# A minibinder against a Moraxellaceae polyketide cyclase/dehydrase/lipid transport protein

The binder covered a largely nonpolar surface of this Moraxellaceae protein, formed by helices, neighbouring loops and a little of the strands, with lysines at its rim. The binder, 74 residues long, laid its first helix across this surface, with its second and third helices contributing on one side.

Target sequence: MTAIAVKHVFQGSLDEVFEAVINADKYPFISRLAHVERLCCAHNGQKDGIGTQREVELGVLWFKEEFTAFERPYRVDYQIFEARPHFDHIQGGFAFKKVGHKRVEVTWSSTFYVPINALPPQIVSKVSEWMVKAAFKSALMVLDKKLRQQRKTLK

Starting binder sequence: SSSDERYILEFFLFVIVVVLEAFGDNEETFDKVYKAFFKPLEKAGASPEFIEKLKKLFTKDTVKKKVKRLKKRR

Nothing here was measured: every structure was computed, and every effect on binding was a judgement drawn from the modelled interface. Each candidate was made from the best design so far and compared with it. All replacements were in the binder, and their contact partners belong to the target.

## Along the first helix

Val15Arg was, in summary, a large predicted setback. Val15 had rested against the target's Met131. The arginine instead lay against Ala134, hydrogen-bonding to its backbone and to Ser138. Other contacts shifted: some formed, but binder Val17 and Glu21 lost target Phe29, and Val18 lost Ala139. The long, charged side chain probably disturbed the seating of the helix, at a cost that new hydrogen bonds could not repay.

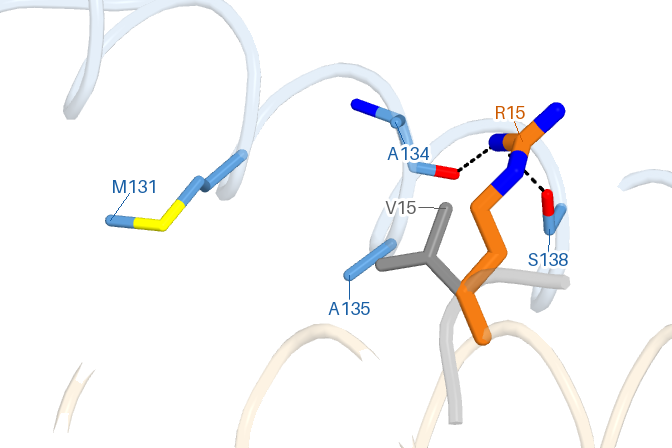
Val15Arg near target Met131, Ala134 and Ser138, with the old side chain in gray, the new one in orange and target residues in blue. Here and below, any dashes link polar atoms that lie close in one sampled model; some don't hold up in repeat predictions, and the text doesn't count them.

Given Asp4Tyr/Glu21His, the next candidate was expected to fall far short of the best design so far. Asp4 had touched the target's Ile116. Glu21 had lain against Phe29 and Val142, with a backbone hydrogen bond to Lys145 and a salt bridge to Lys146. The variant could not be placed reliably, so its contacts were unknown. Histidine cannot supply that negative charge, though the bulky tyrosine may also have contributed.

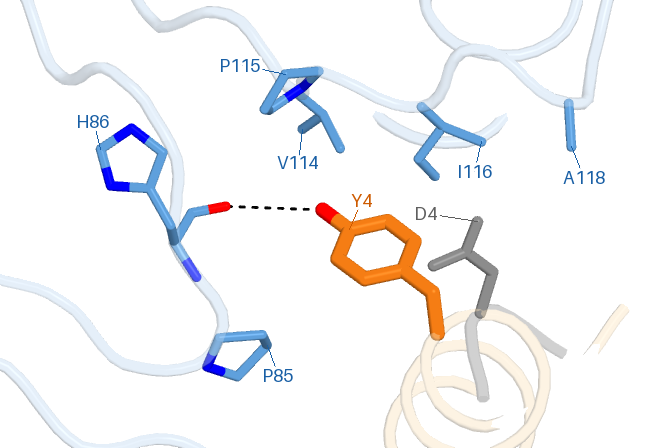
Asp4Tyr near target Pro115, Ile116 and Ala118.

With Asp4Gln/Phe14Leu, predicted binding improved, and this candidate became the best design so far. Gln4 still met the target's Ile116, and Leu14 met Leu33 and Leu58, as the phenylalanine had. The unchanged partners left the gain unexplained. A longer, neutral side chain at 4 or a smaller aliphatic one at 14 may have fitted better, but neither was tested alone.

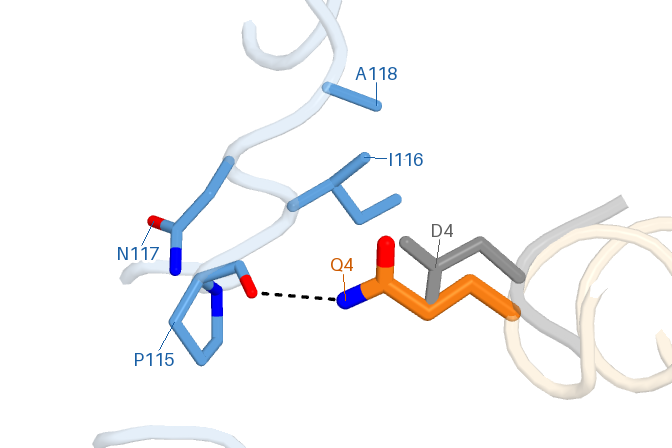
Asp4Gln beside target Ile116, Asn117 and Ala118.

For Phe11Tyr/Val19Leu, the computed strength of binding shrank sharply. Phe11 had nestled against the target's Met131 and Val132, while Val19 only grazed Ala134 and Ser138. No dependable binding arrangement emerged. Tyrosine's hydroxyl is costly to bury without a partner, and leucine needs more room than valine, so either could have been responsible.

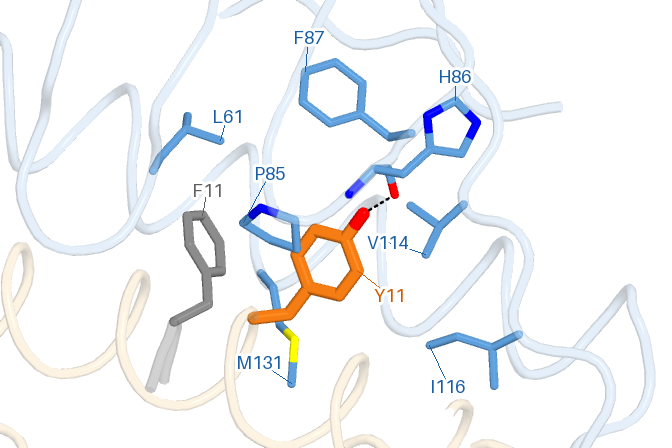
Phe11Tyr among target Leu61, Phe87, Ile116 and Met131.

## The edges at target Met141 and Arg32

Phe23Gln/Arg74Gln amounted to a neutral change in the predictions and was not kept. Phe23 had leaned on the target's Met141, which glutamine hardly reached. At the binder's C-terminus, Arg74 had only brushed target Arg32, whereas Gln74 lay against it and made a backbone hydrogen bond. A loss at one site may have offset a gain at the other.

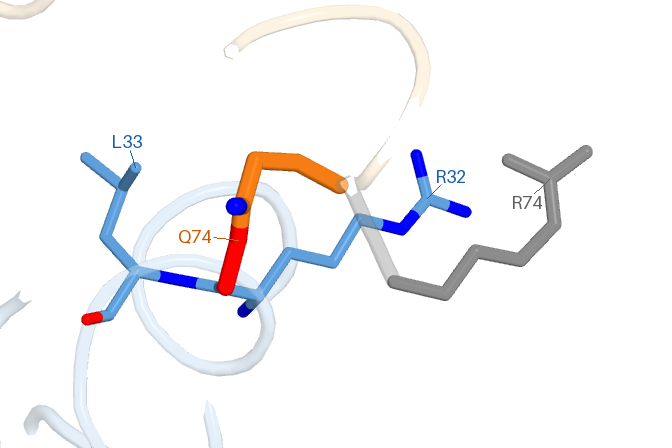
Arg74Gln beside target Arg32 and Leu33.

Given Arg74Met alone, the candidate was expected to surpass the best design so far, and it took that place. Where arginine had made a glancing contact, methionine settled against the target's Phe29, Arg32 and Leu33. It plausibly helped by covering nonpolar surface while removing a positive charge beside Arg32.

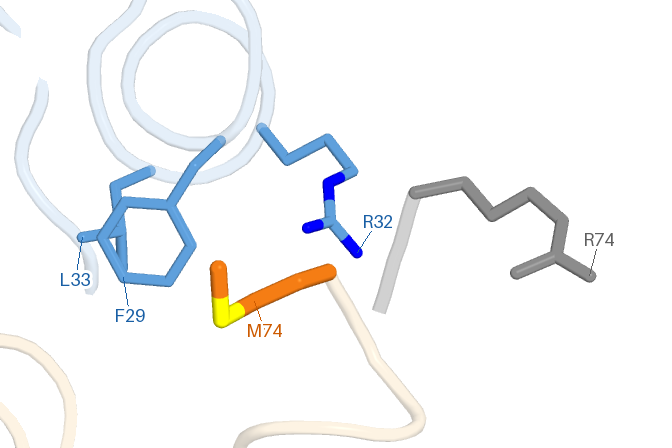
Arg74Met with target Phe29, Arg32 and Leu33.

## Both ends of the first helix and the neighbouring second helix

In the Ala22Glu/Ala36Val candidate, modelled binding was severely impaired. Ala22 had sat against the target's Ser138 and Met141, with a backbone hydrogen bond to Lys145, and Ala36 against Trp130. The variant found no convincing placement. Alanines often mark places where helices approach closely, so crowding at either site was a reasonable guess.

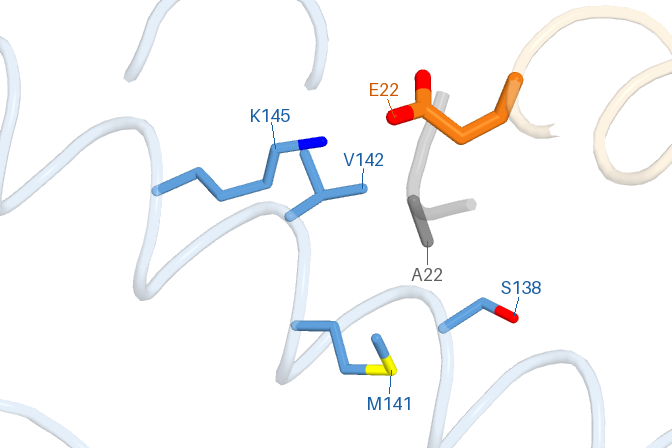
Ala22Glu, laid onto the earlier design's pose, near target Ser138, Met141, Val142 and Lys145.

For Gln4Thr/Val33Lys, predicted binding weakened. In the best design so far, Gln4 touched the target's Ile116 and hydrogen-bonded to the backbone of Ala118; the shorter threonine merely skimmed Ala118. Val33 had contacted target Trp130, but lysine found no lasting partner. Despite some new contacts along the first helix, binder Ile8 lost Ile116, Phe12 lost Trp130 and Ala22 lost Met141. Both replacements gave up packing, so the cost could not be assigned to one.

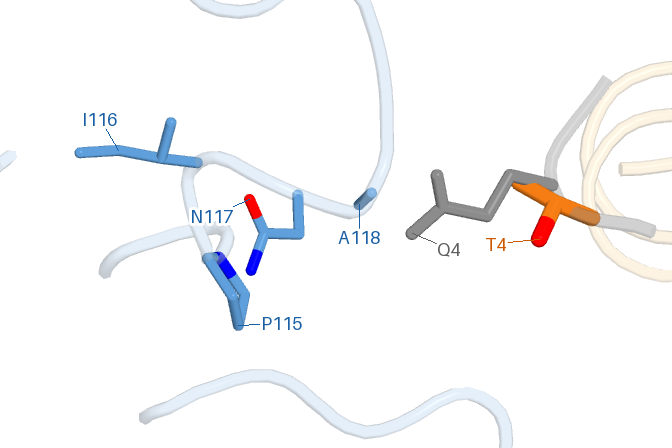
Gln4Thr beside target Ile116 and Ala118.

Arg6Lys came out as a neutral change in the predictions and was set aside. Neither side chain engaged the target consistently, although neighbouring binder Tyr7 lost its contact with target Val60. Little effect would be expected from exchanging like charges away from the contact surface.

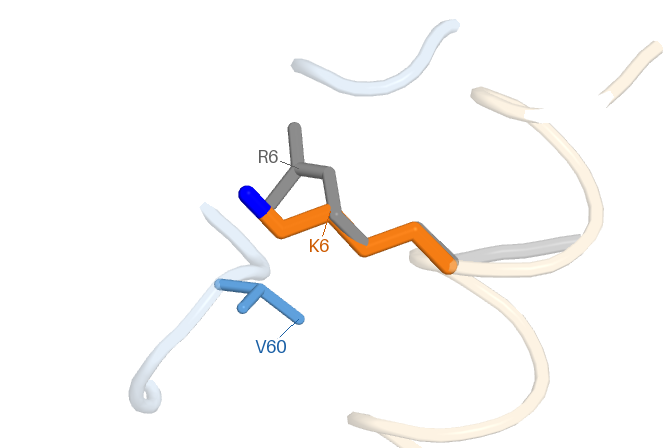
Arg6Lys with target Val60.

## The helix face from target Ile116 to Lys146

Given Phe12Val/Glu21Arg, the candidate was expected to bind far less well than the best design so far. Phe12 had spanned the target's Trp130 and Met131, and Glu21 had paired with Lys146. The variant's position on the target was uncertain. Valine offers much less surface than an aromatic ring, and arginine would face the target's lysines with a like charge; either could have hurt.

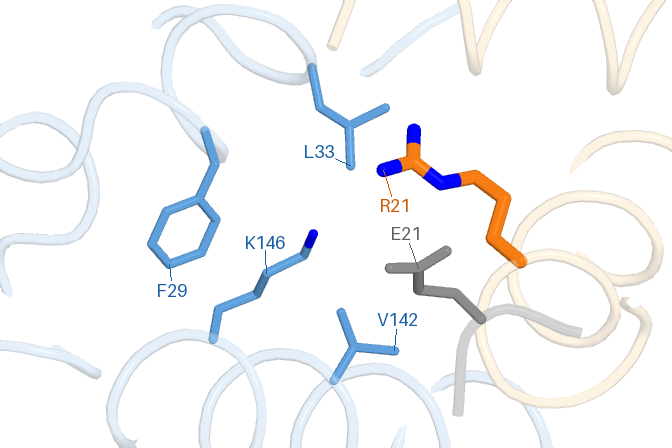
Glu21Arg near target Phe29, Val142 and Lys146.

With Ile8His/Glu21Asp, predicted binding was again badly impaired. Ile8 had rested on the target's Ile116, and no trustworthy model showed where either new residue went. Aspartate kept the charge of Glu21, but may have been too short to pair with Lys146 while covering Phe29 and Val142. The more polar histidine beside Ile116 was an equally possible cause.

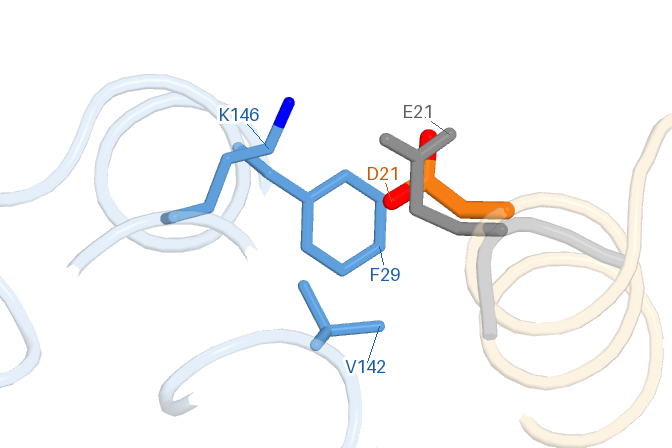
Glu21Asp near target Phe29, Val142 and Lys146.

For Leu14Phe/Val18Ala, the expected strength of binding dropped steeply. Leu14 had contacted the target's Leu33 in the latest model, and the restored phenylalanine also reached Leu58 and Gly59. Val18 had fitted against Ser138 and Ala139, whereas alanine only brushed Phe29, Ser138 and Val142. Binder Phe11 gained target Leu61, but Phe12 lost Met131 and Ala22 lost Met141. A gap left at 18 was a plausible cause, although restoring Phe14 may also have undone an earlier gain.

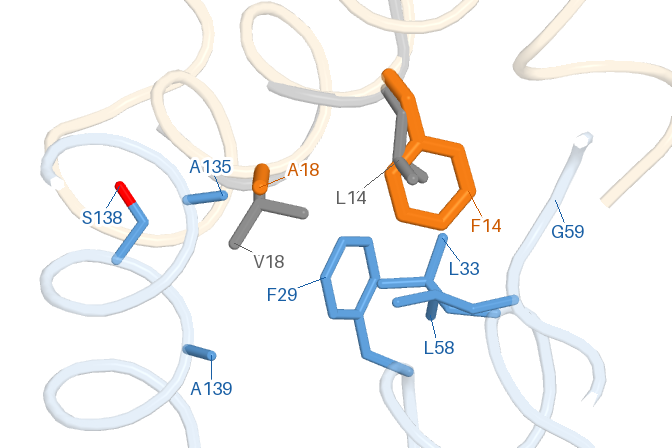
Val18Ala and Leu14Phe near target Phe29, Leu33, Leu58, Ser138 and Ala139.

The predicted verdict on Gln4Glu/Glu52Ala was a neutral change, and it was not adopted. Glu4 kept the contact with target Ile116 but lacked the hydrogen bond to Ala118, while position 52 stayed clear of the target in both forms. This suggested that the hydrogen bond was dispensable, and that a negative charge was tolerable on a side chain of this length.

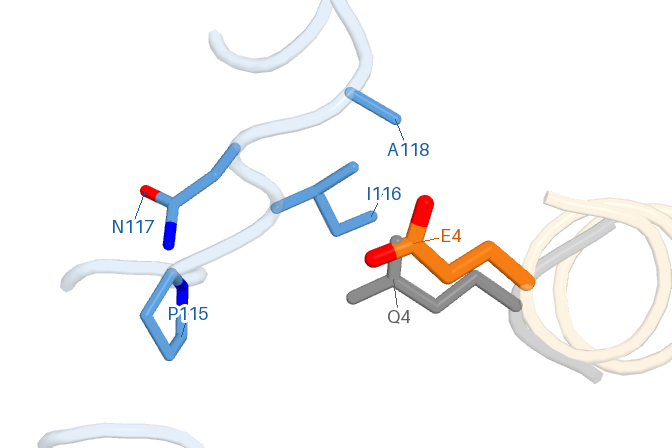
Gln4Glu beside target Ile116 and Ala118.

## Around target Trp130 and the adjoining helix surface

Given Glu5Leu/Pro40Thr, the candidate was expected to outdo the best design so far, and both replacements were carried forward. Position 5 had no regular target partner before or after. Pro40 had touched the target's Trp130, and threonine reached Val127 as well. The wider contact, or removing a proline from within the second helix, could explain the gain, but an indirect effect of Leu5 could not be excluded.

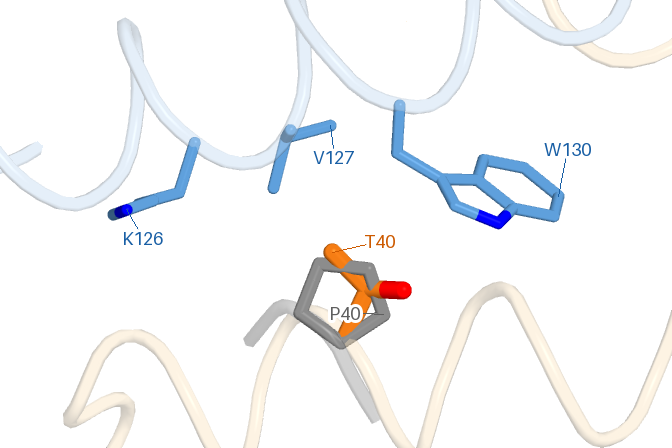
Pro40Thr with target Lys126, Val127 and Trp130.

With Ala36Gly, modelled binding was essentially unchanged, and the alanine stayed. Losing the methyl group left only a faint contact with the target's Trp130, and binder Phe11 lost Val132. That methyl apparently contributed little, perhaps because other binder residues still surrounded the tryptophan.

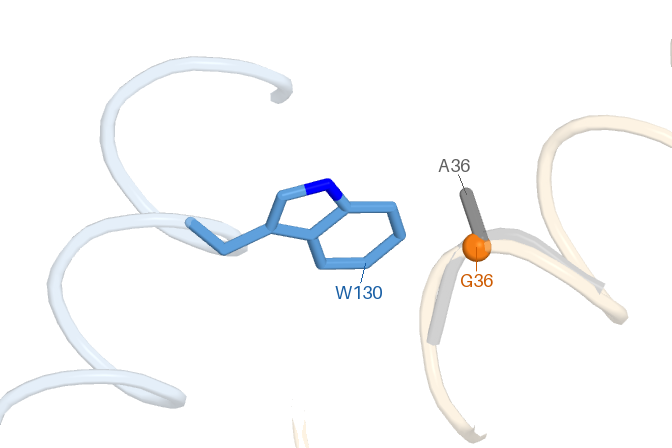
Ala36Gly beside target Trp130.

For Val18Met/Ala36Gly, predicted binding held at about the same strength, so neither replacement was kept. Met18 retained the target's Ala139 and exchanged Ser138 for Leu33 and Ala135, while Gly36 again scarcely met Trp130. Binder Leu14 gained target Leu58, and Thr40 gained Lys126. Since Ala36Gly alone had been neutral, position 18 appeared to accept a longer nonpolar side chain without benefiting from it.

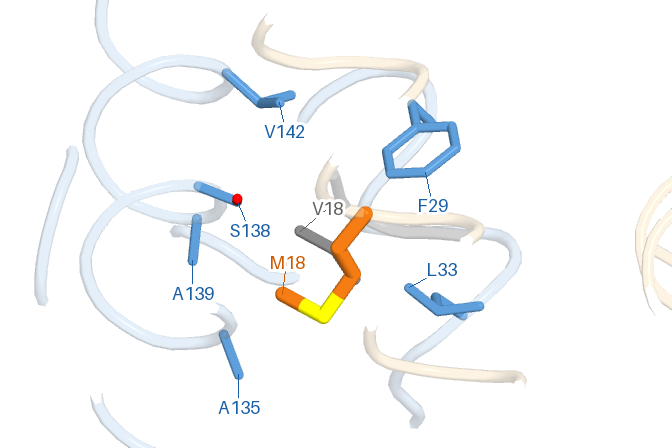
Val18Met among target Leu33, Ala135, Ser138 and Ala139.

## The interface as a whole

The best design overall carried Asp4Gln/Glu5Leu/Phe14Leu/Pro40Thr/Arg74Met. Its interface was modelled with confidence, and it was predicted to bind far better than the starting design.

Final binder sequence: SSSQLRYILEFFLLVIVVVLEAFGDNEETFDKVYKAFFKTLEKAGASPEFIEKLKKLFTKDTVKKKVKRLKKRM

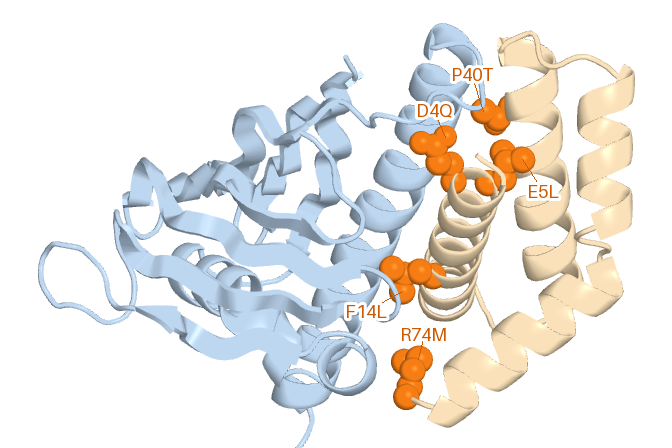
The whole final complex, with the target in pale blue, the binder in pale orange and side chains that differ from the start as orange spheres.

The predictions favored a continuous nonpolar face on the binder's first helix: Ile8 against target Ile116, Phe11, Phe12 and Val15 around Met131, and valine or methionine at 18 against Ala139. Binder Val33, Phe37 and Thr40 helped cover target Trp130, with alanine or glycine at 36. At the margins, the favored choices were glutamine or glutamate at 4 beside target Ile116, Leu14 against Leu33, Glu21 paired with Lys146, a small Ala22 against Ser138, and Met74 over Phe29, Arg32 and Leu33. Of the adopted replacements, only Arg74Met was shown to improve predicted binding on its own.

The clearest thing to avoid was arginine at 15. The predictions also disfavored candidates that replaced Glu21, made positions 8, 11 or 33 more polar, shrank 12 or 18, or enlarged 22 and 36, though each of those warnings came from paired replacements. Overall, they favored close nonpolar packing through the middle of the site, with a complementary charge at its lysine rim.